Editing a minibinder against an excisionase-family DNA-binding protein

The binder covers a surface made mostly of helices and loops, where leucines and isoleucines lie among arginines and histidines. That surface belongs to an excisionase-family DNA-binding protein from Desulfobacter. All structures and outcomes here are computed, and they reflect the quality of a modelled interface with no experiment behind them.

Target sequence: MEILISELCQSIGVSRTTIERWIRQGKLPVSKKGRTYSFHARDLKNWAEKNHIALNLEPRPAQGPETKVEVSLSTALETGGVYHDIDTGSDVPSVINACVERIEAIPDEFKTDLVQQLVQREEALSTGIGGGIAIPHPRTPLEYLEQPMVSACFLKNPVDYHALDKKPVSTLFFILFPELKFHLHLLSSLALYLRNKQFSEFLKTCPEQSELIEKIDALHLADKT

Starting binder, 63 residues: SGDYLEFQVKLEELADELYDKGYSFEEIKEILKKKVEGRSKPFREVARAAFEDFKPLVEAEDQ

Computed backbone of the complex, before any changes:
């Protein structure tokens, strides 16, 4: 099992600077590939025993490379929130603006830029995917976000959103992410649930946030692959 | 509905894979168009949407 320098720092309780000093002094068993340090767990345990250092390498869920994406749809919705009875104008920009104003997790100073990015994306091709649902998302990552999120917005009245099936939209899932890697993961998760007839019929009831998250967790669609 | 979104996701995943293998944006665009040959207009529109999502996001990351 290979251990990353950040994991080692946390396990031993020392700074990265200290670990790097030990590496330069030849005191740590380490492999280097390019600019990346790698530590073999067995070598670290042997070294820790010899040096009387407590090493806490508890088994953890495999996280693979740091680029692996693992965010659940229910966690993303907890972060982004669920909003109801949203009064809008009759066009796409007015819908986006009204919804974004309700999203509490977006700092106010970034809401105007977010609305502009979302509108620009809709101008390329509507995110109204059919069944009264749209999936607004920005053209570029939102670097000010600390974590990805999904905001569900139930409109008071359906609006012509130029959807692929030409039907009005009443439900929007805003897919908001700090890095590109979360985009596909959240889209894929949402697609699994929207294909499920129980879930799509449930959405027509305009569920409260706790009910929506409970339904997602009960169905476990993303975990069944 | 969810069928269009699932299809869009699959096309974006394919575009990402091809980009990692060194395909140009123009090559990727043509490959996505071939995947929707013979499909209905909404599926062809989804293929265009997938490319329009993919290109700007990747360009932002590569800067």

The binder's first helix lies against target Ile129, Leu184, Leu187 and Arg195, while its third crosses target Leu125, Arg139 and Leu180. Each variant edits the parent, meaning the best binder so far.

1. What follows from changing aspartate 16 to asparagine and aspartate 20 to glutamate, two first-helix positions without steady target contacts? Prediction: The pair is expected to enhance affinity and is carried forward. Asn16 grazes target Leu184, and Glu20 grazes target Arg35 and Thr36, while binder Ser1 loses a backbone hydrogen bond. Such faint contacts do not explain the gain.

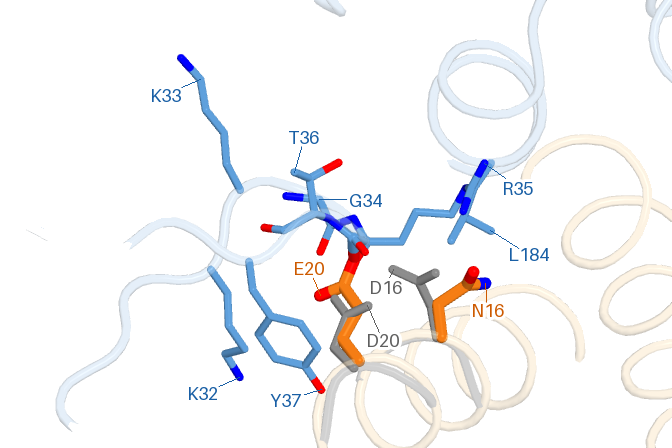
Aspartate 16 to asparagine and aspartate 20 to glutamate near target Arg35, Thr36 and Leu184, with old side chains overlaid in gray, new ones in orange and target residues in blue. Each close-up shows one of several predicted models, with close polar atoms joined by dashes; the text counts only contacts that most of the models share.

2. Binder Gln8 brushes target Arg121, and third-helix Leu57 nestles among target Arg139, Thr140, Pro141, Phe177, Leu180 and His183. What if glutamine 8 and leucine 57 both change to methionine? Prediction: Predicted binding is essentially unchanged, and the parent stays. Met8 packs against target Leu187. Met57 gains a backbone hydrogen bond with target Arg139 but leaves Thr140 and Pro141, so gains and losses may cancel.

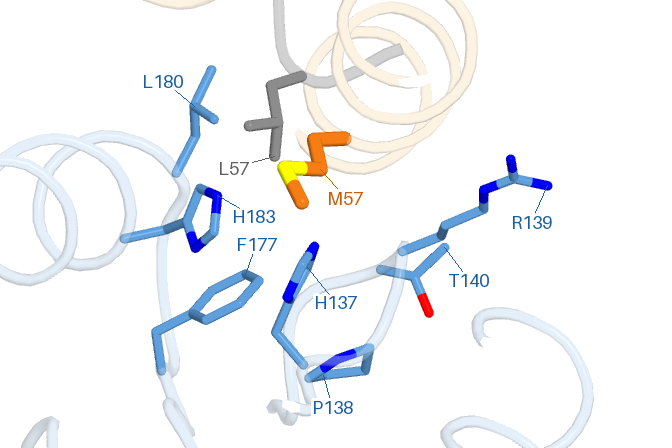
Leucine 57 to methionine among target Arg139, Phe177, Leu180 and His183.

3. Near the binder's end, Asp62 forms a salt bridge with target Arg35. How does aspartate 62 to asparagine fare? Prediction: The variant is predicted to bind worse. Asn62 has no steady partner, probably because a neutral amide cannot replace the charge pairing.

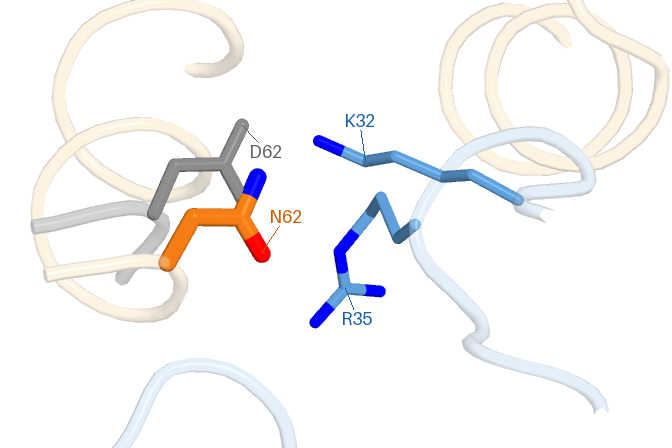
Aspartate 62 to asparagine near target Lys32 and Arg35.

4. Binder Glu20 grazes target Arg35 and Thr36, and Leu57 occupies its pocket. What comes of glutamate 20 to glycine with leucine 57 to phenylalanine? Prediction: Predicted binding is reduced. The binder shifts, Gly20 has no stable contact, and Phe57 keeps only target Leu180 and His183. The ring may fit poorly, or glycine may loosen the helix.

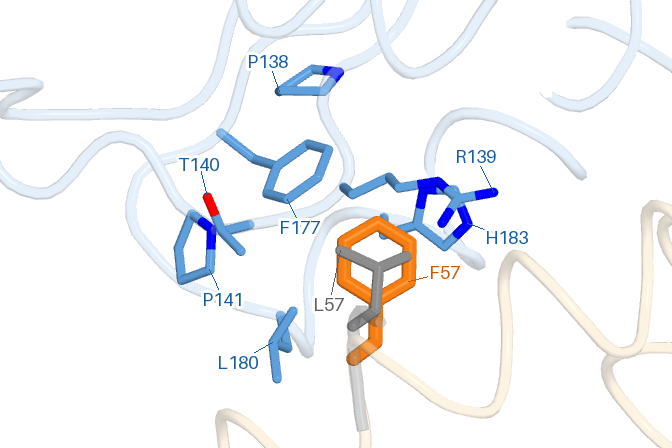
Leucine 57 to phenylalanine with target Arg139, Pro141, Leu180 and His183.

5. First-helix Lys21 has no steady contact with the target. Does lysine 21 to valine matter? Prediction: It is expected to reduce affinity greatly. The binder can no longer be placed reliably. The contacts offer no explanation, though valine's low helix propensity might contribute.

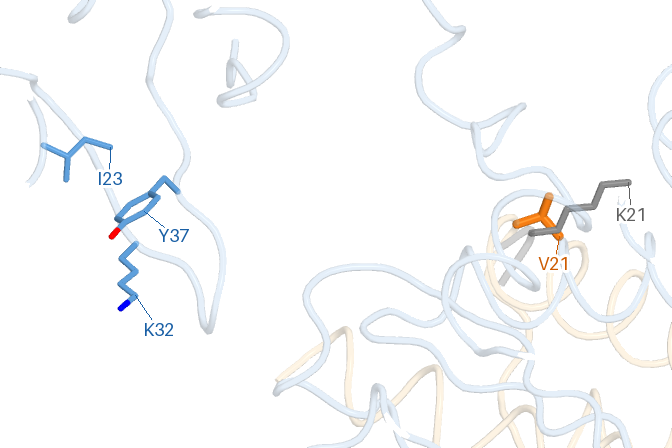
Lysine 21 to valine with target Ile23, Lys32 and Tyr37.

6. Third-helix Ala49 rests on target Leu125, while binder Lys21 lacks a partner. What about lysine 21 to asparagine with alanine 49 to phenylalanine? Prediction: The calculation strongly disfavors the pair. Asn21 also lacks a partner, and Phe49 still meets only target Leu125. The pose moves, and binder Glu52 loses its salt bridge to target Arg139. The ring may be too bulky, but losing the lysine could also be responsible.

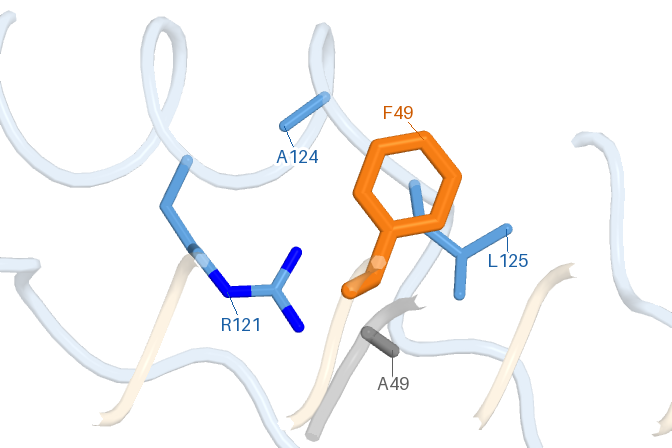
Alanine 49 to phenylalanine beside target Arg121, Ala124 and Leu125.

7. First-helix Phe7 makes no lasting target contact, and Ala49 touches target Leu125. How do phenylalanine 7 to leucine and alanine 49 to valine fare? Prediction: This variant is predicted to bind better and becomes the parent. Leu7 stays off the interface, while Val49 reaches target Arg121, Ala124 and Leu125 in a shifted pose. Binder Asp53 adds a salt bridge to target Arg139. Valine plausibly fills a shallow hollow, although neither edit is tested alone.

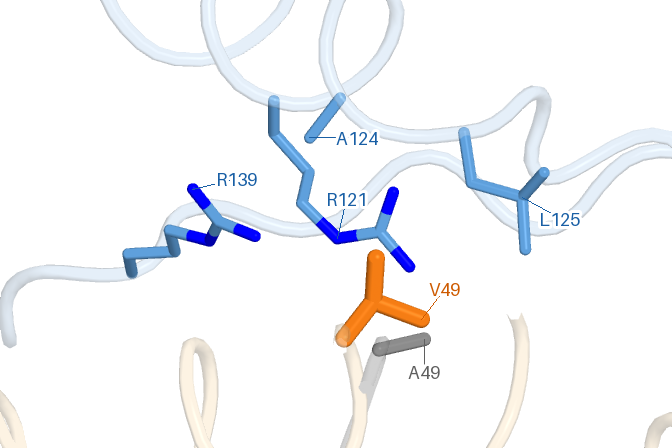
Alanine 49 to valine beside target Arg121, Ala124 and Leu125.

8. Binder Tyr19 hydrogen-bonds through its backbone to target Arg24, and Val49 touches target Arg121, Ala124 and Leu125. What follows from tyrosine 19 to tryptophan with valine 49 to leucine? Prediction: Predicted binding is sharply reduced. The binder shifts, Trp19 has no steady contact, and Leu49 retains only target Leu125. Either larger side chain could be displacing its helix.

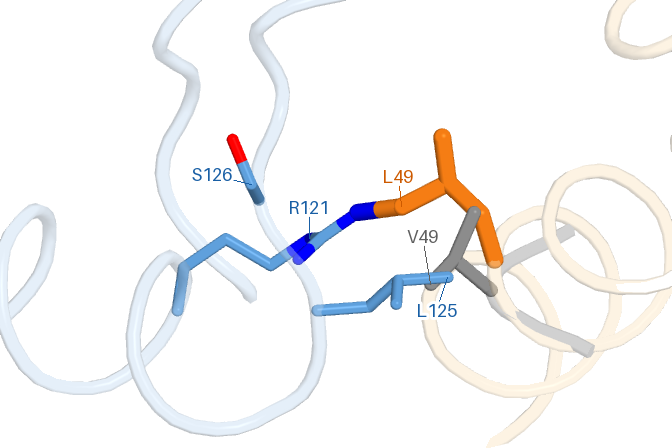
Valine 49 to leucine near target Arg121 and Leu125, with the old binder laid onto the new pose.

9. Binder Glu6 forms a salt bridge with target Arg195, while Asp53 bridges target Arg121 and Arg139 and hydrogen-bonds to His137. What do glutamate 6 to tyrosine and aspartate 53 to proline do? Prediction: The variant is predicted to bind far worse. No dependable pose emerges. Removing two acids that pair with arginines is a likely cause, and proline may also disrupt the third helix.

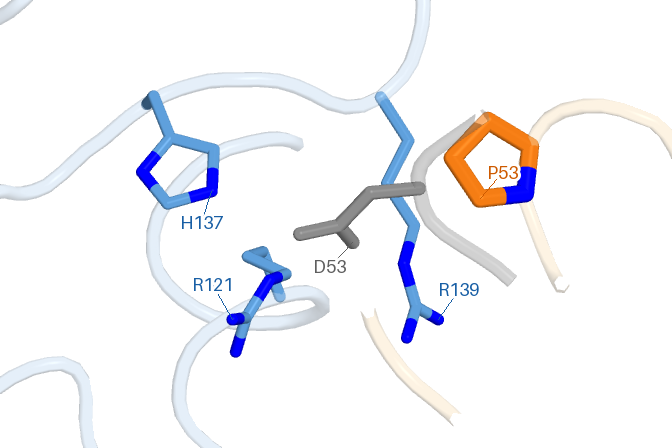
Aspartate 53 to proline, laid onto the parent's pose, near target Arg121, His137 and Arg139.

10. Binder Gln8 lightly contacts target Arg121, His137 and Leu187, and Asp62 now brushes target Thr17. What about glutamine 8 to arginine with aspartate 62 to glutamate? Prediction: The pair is disfavored by the calculation. Arg8 hydrogen-bonds to target His137 but sits near target Arg121, where repulsion may outweigh that bond. Glu62 finds no steady partner.

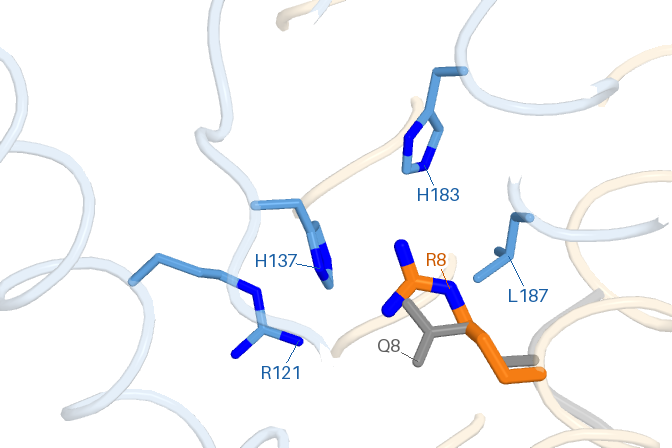
Glutamine 8 to arginine near target Arg121, His137 and Leu187.

11. Binder Gln8 keeps those light contacts, and Leu57 lies in the pocket lined by target Phe177 and Leu180. How do glutamine 8 to valine and leucine 57 to aspartate fare? Prediction: They are expected to reduce affinity severely. The binder's placement becomes uncertain. Burying a charge in a largely nonpolar pocket is probably costly, though the valine may contribute.

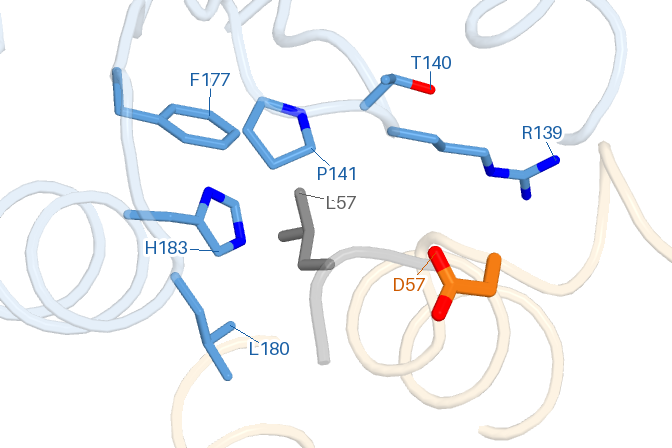
Leucine 57 to aspartate, laid onto the parent's pose, among target Pro141, Phe177 and Leu180.

12. Third-helix Pro56 leans on target Arg139. What is the effect of proline 56 to serine? Prediction: Predicted binding is greatly improved, and this variant becomes the parent. Ser56 keeps the packing and adds a hydrogen bond to the backbone of target Arg139. That bond, perhaps with relief of proline's strain on the helix, likely explains the gain.

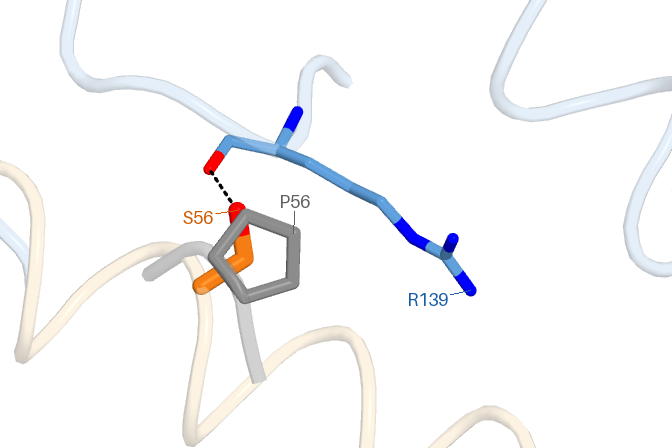
Proline 56 to serine beside target Arg139.

13. Binder Leu57 still contacts target Arg139, Thr140, Pro141, Phe177, Leu180 and His183. What does leucine 57 to methionine do alone? Prediction: Predicted binding is about the same, so leucine stays. Met57 again trades packing against target Thr140 and Pro141 for a backbone hydrogen bond with Arg139, apparently an even exchange.

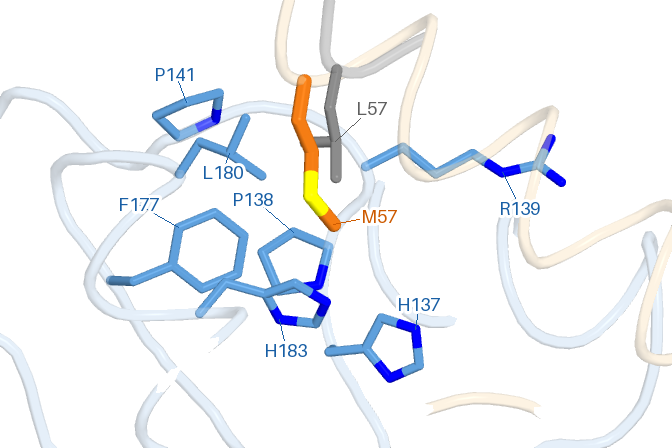
Leucine 57 to methionine among target Arg139, Pro141, Phe177 and Leu180.

14. Binder Leu5 sits against target Ile129, Leu187 and Ala191, and Glu52 pairs with target Arg139. What comes of leucine 5 to isoleucine with glutamate 52 to asparagine? Prediction: The variant is predicted to bind much worse. Ile5 keeps those contacts and adds target Ile135, whereas Asn52 only skims target Arg139. The lost salt bridge seems the likelier cause, but the edits are not separated.

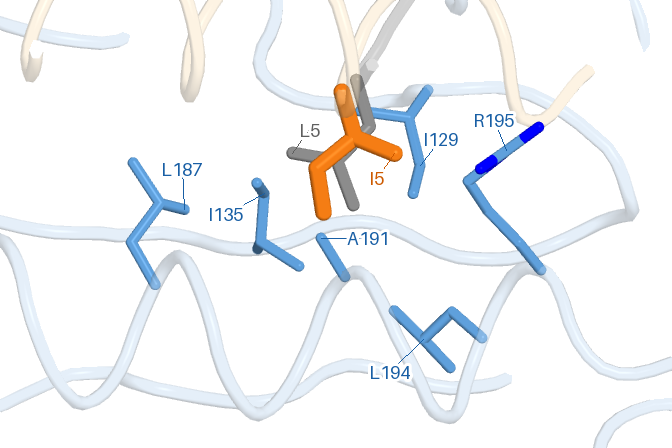
Leucine 5 to isoleucine among target Ile129, Ile135, Leu187 and Ala191.

15. Binder Glu20 now hydrogen-bonds to target Ser6, and Arg48 to the backbone of target Ala124. What about glutamate 20 to aspartate with arginine 48 to histidine? Prediction: The calculation disfavors this variant. Asp20 merely grazes target Arg16, and His48 has no lasting contact. The shorter side chains probably cannot reach the former partners.

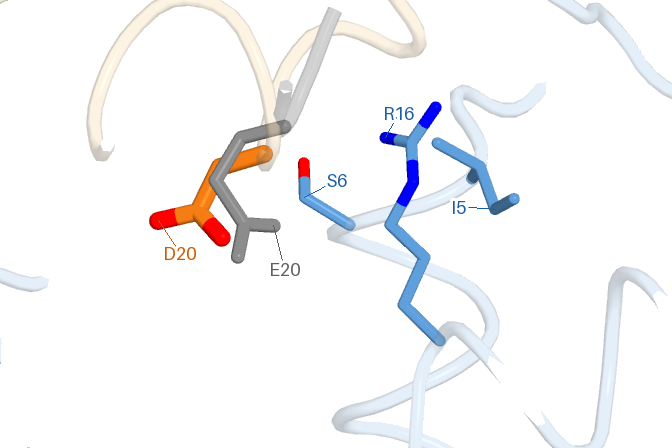
Glutamate 20 to aspartate near target Ile5, Ser6 and Arg16.

16. Binder Tyr19 now lies against target Arg16, also bonding to it through its own backbone, while Glu20 bonds to target Ser6. How do tyrosine 19 to aspartate and glutamate 20 to leucine fare? Prediction: Predicted binding is reduced. Asp19 forms a salt bridge and a backbone hydrogen bond with target Arg24, and Leu20 just reaches the target's own Glu20. These contacts apparently fail to repay those lost.

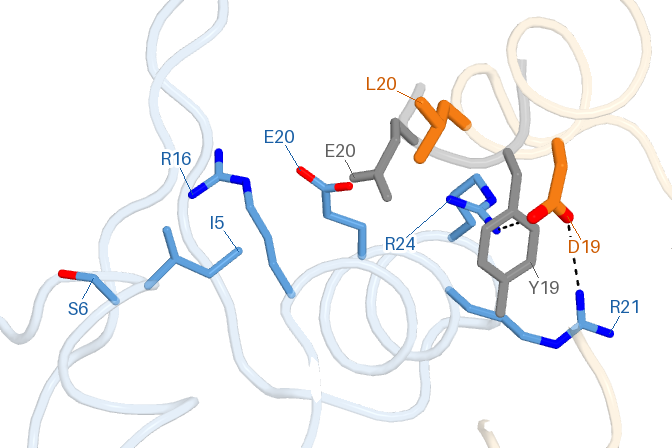
Tyrosine 19 to aspartate and glutamate 20 to leucine near target Ser6, Arg16, Glu20 and Arg24.

The best design is variant 12, which carries Leu7, Asn16, Glu20, Val49 and Ser56. It is predicted to bind far better than the starting binder, with a confidently modelled interface.

Final sequence: SGDYLELQVKLEELANELYEKGYSFEEIKEILKKKVEGRSKPFREVARVAFEDFKSLVEAEDQ

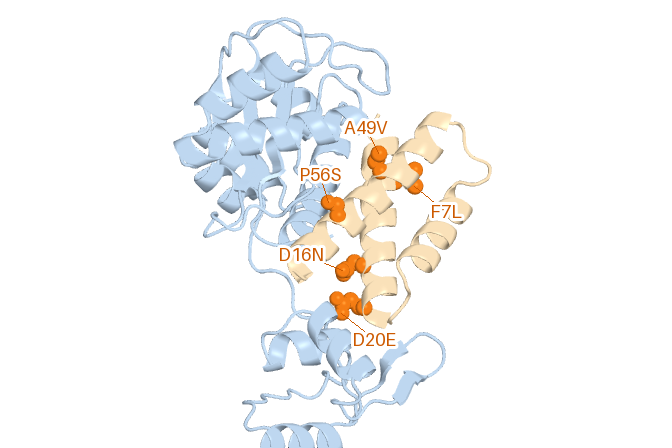
The final complex, with the target pale blue, the binder pale orange and side chains that differ from the start as orange spheres.

On the binder's third helix, the predictions favor serine at 56, the clearest single gain, and leucine or methionine at 57 for the pocket around target Phe177 and Leu180. Paired edits suggest a compact valine at 49, acids at 52 and 53 facing the target's arginines, and arginine at 48 to reach the target backbone. On the first helix, the favored design sets nonpolar Leu5 and Val9 against target Leu187, pairs Glu6 with target Arg195, and keeps Tyr19, Glu20 and Lys21.

The predictions argue against valine at binder position 21 and asparagine at 62. Less certainly, since these edits come in pairs, they also discourage bulk at 49, a ring or a charge at 57, proline at 53, and a positive charge at 8 beside target Arg121.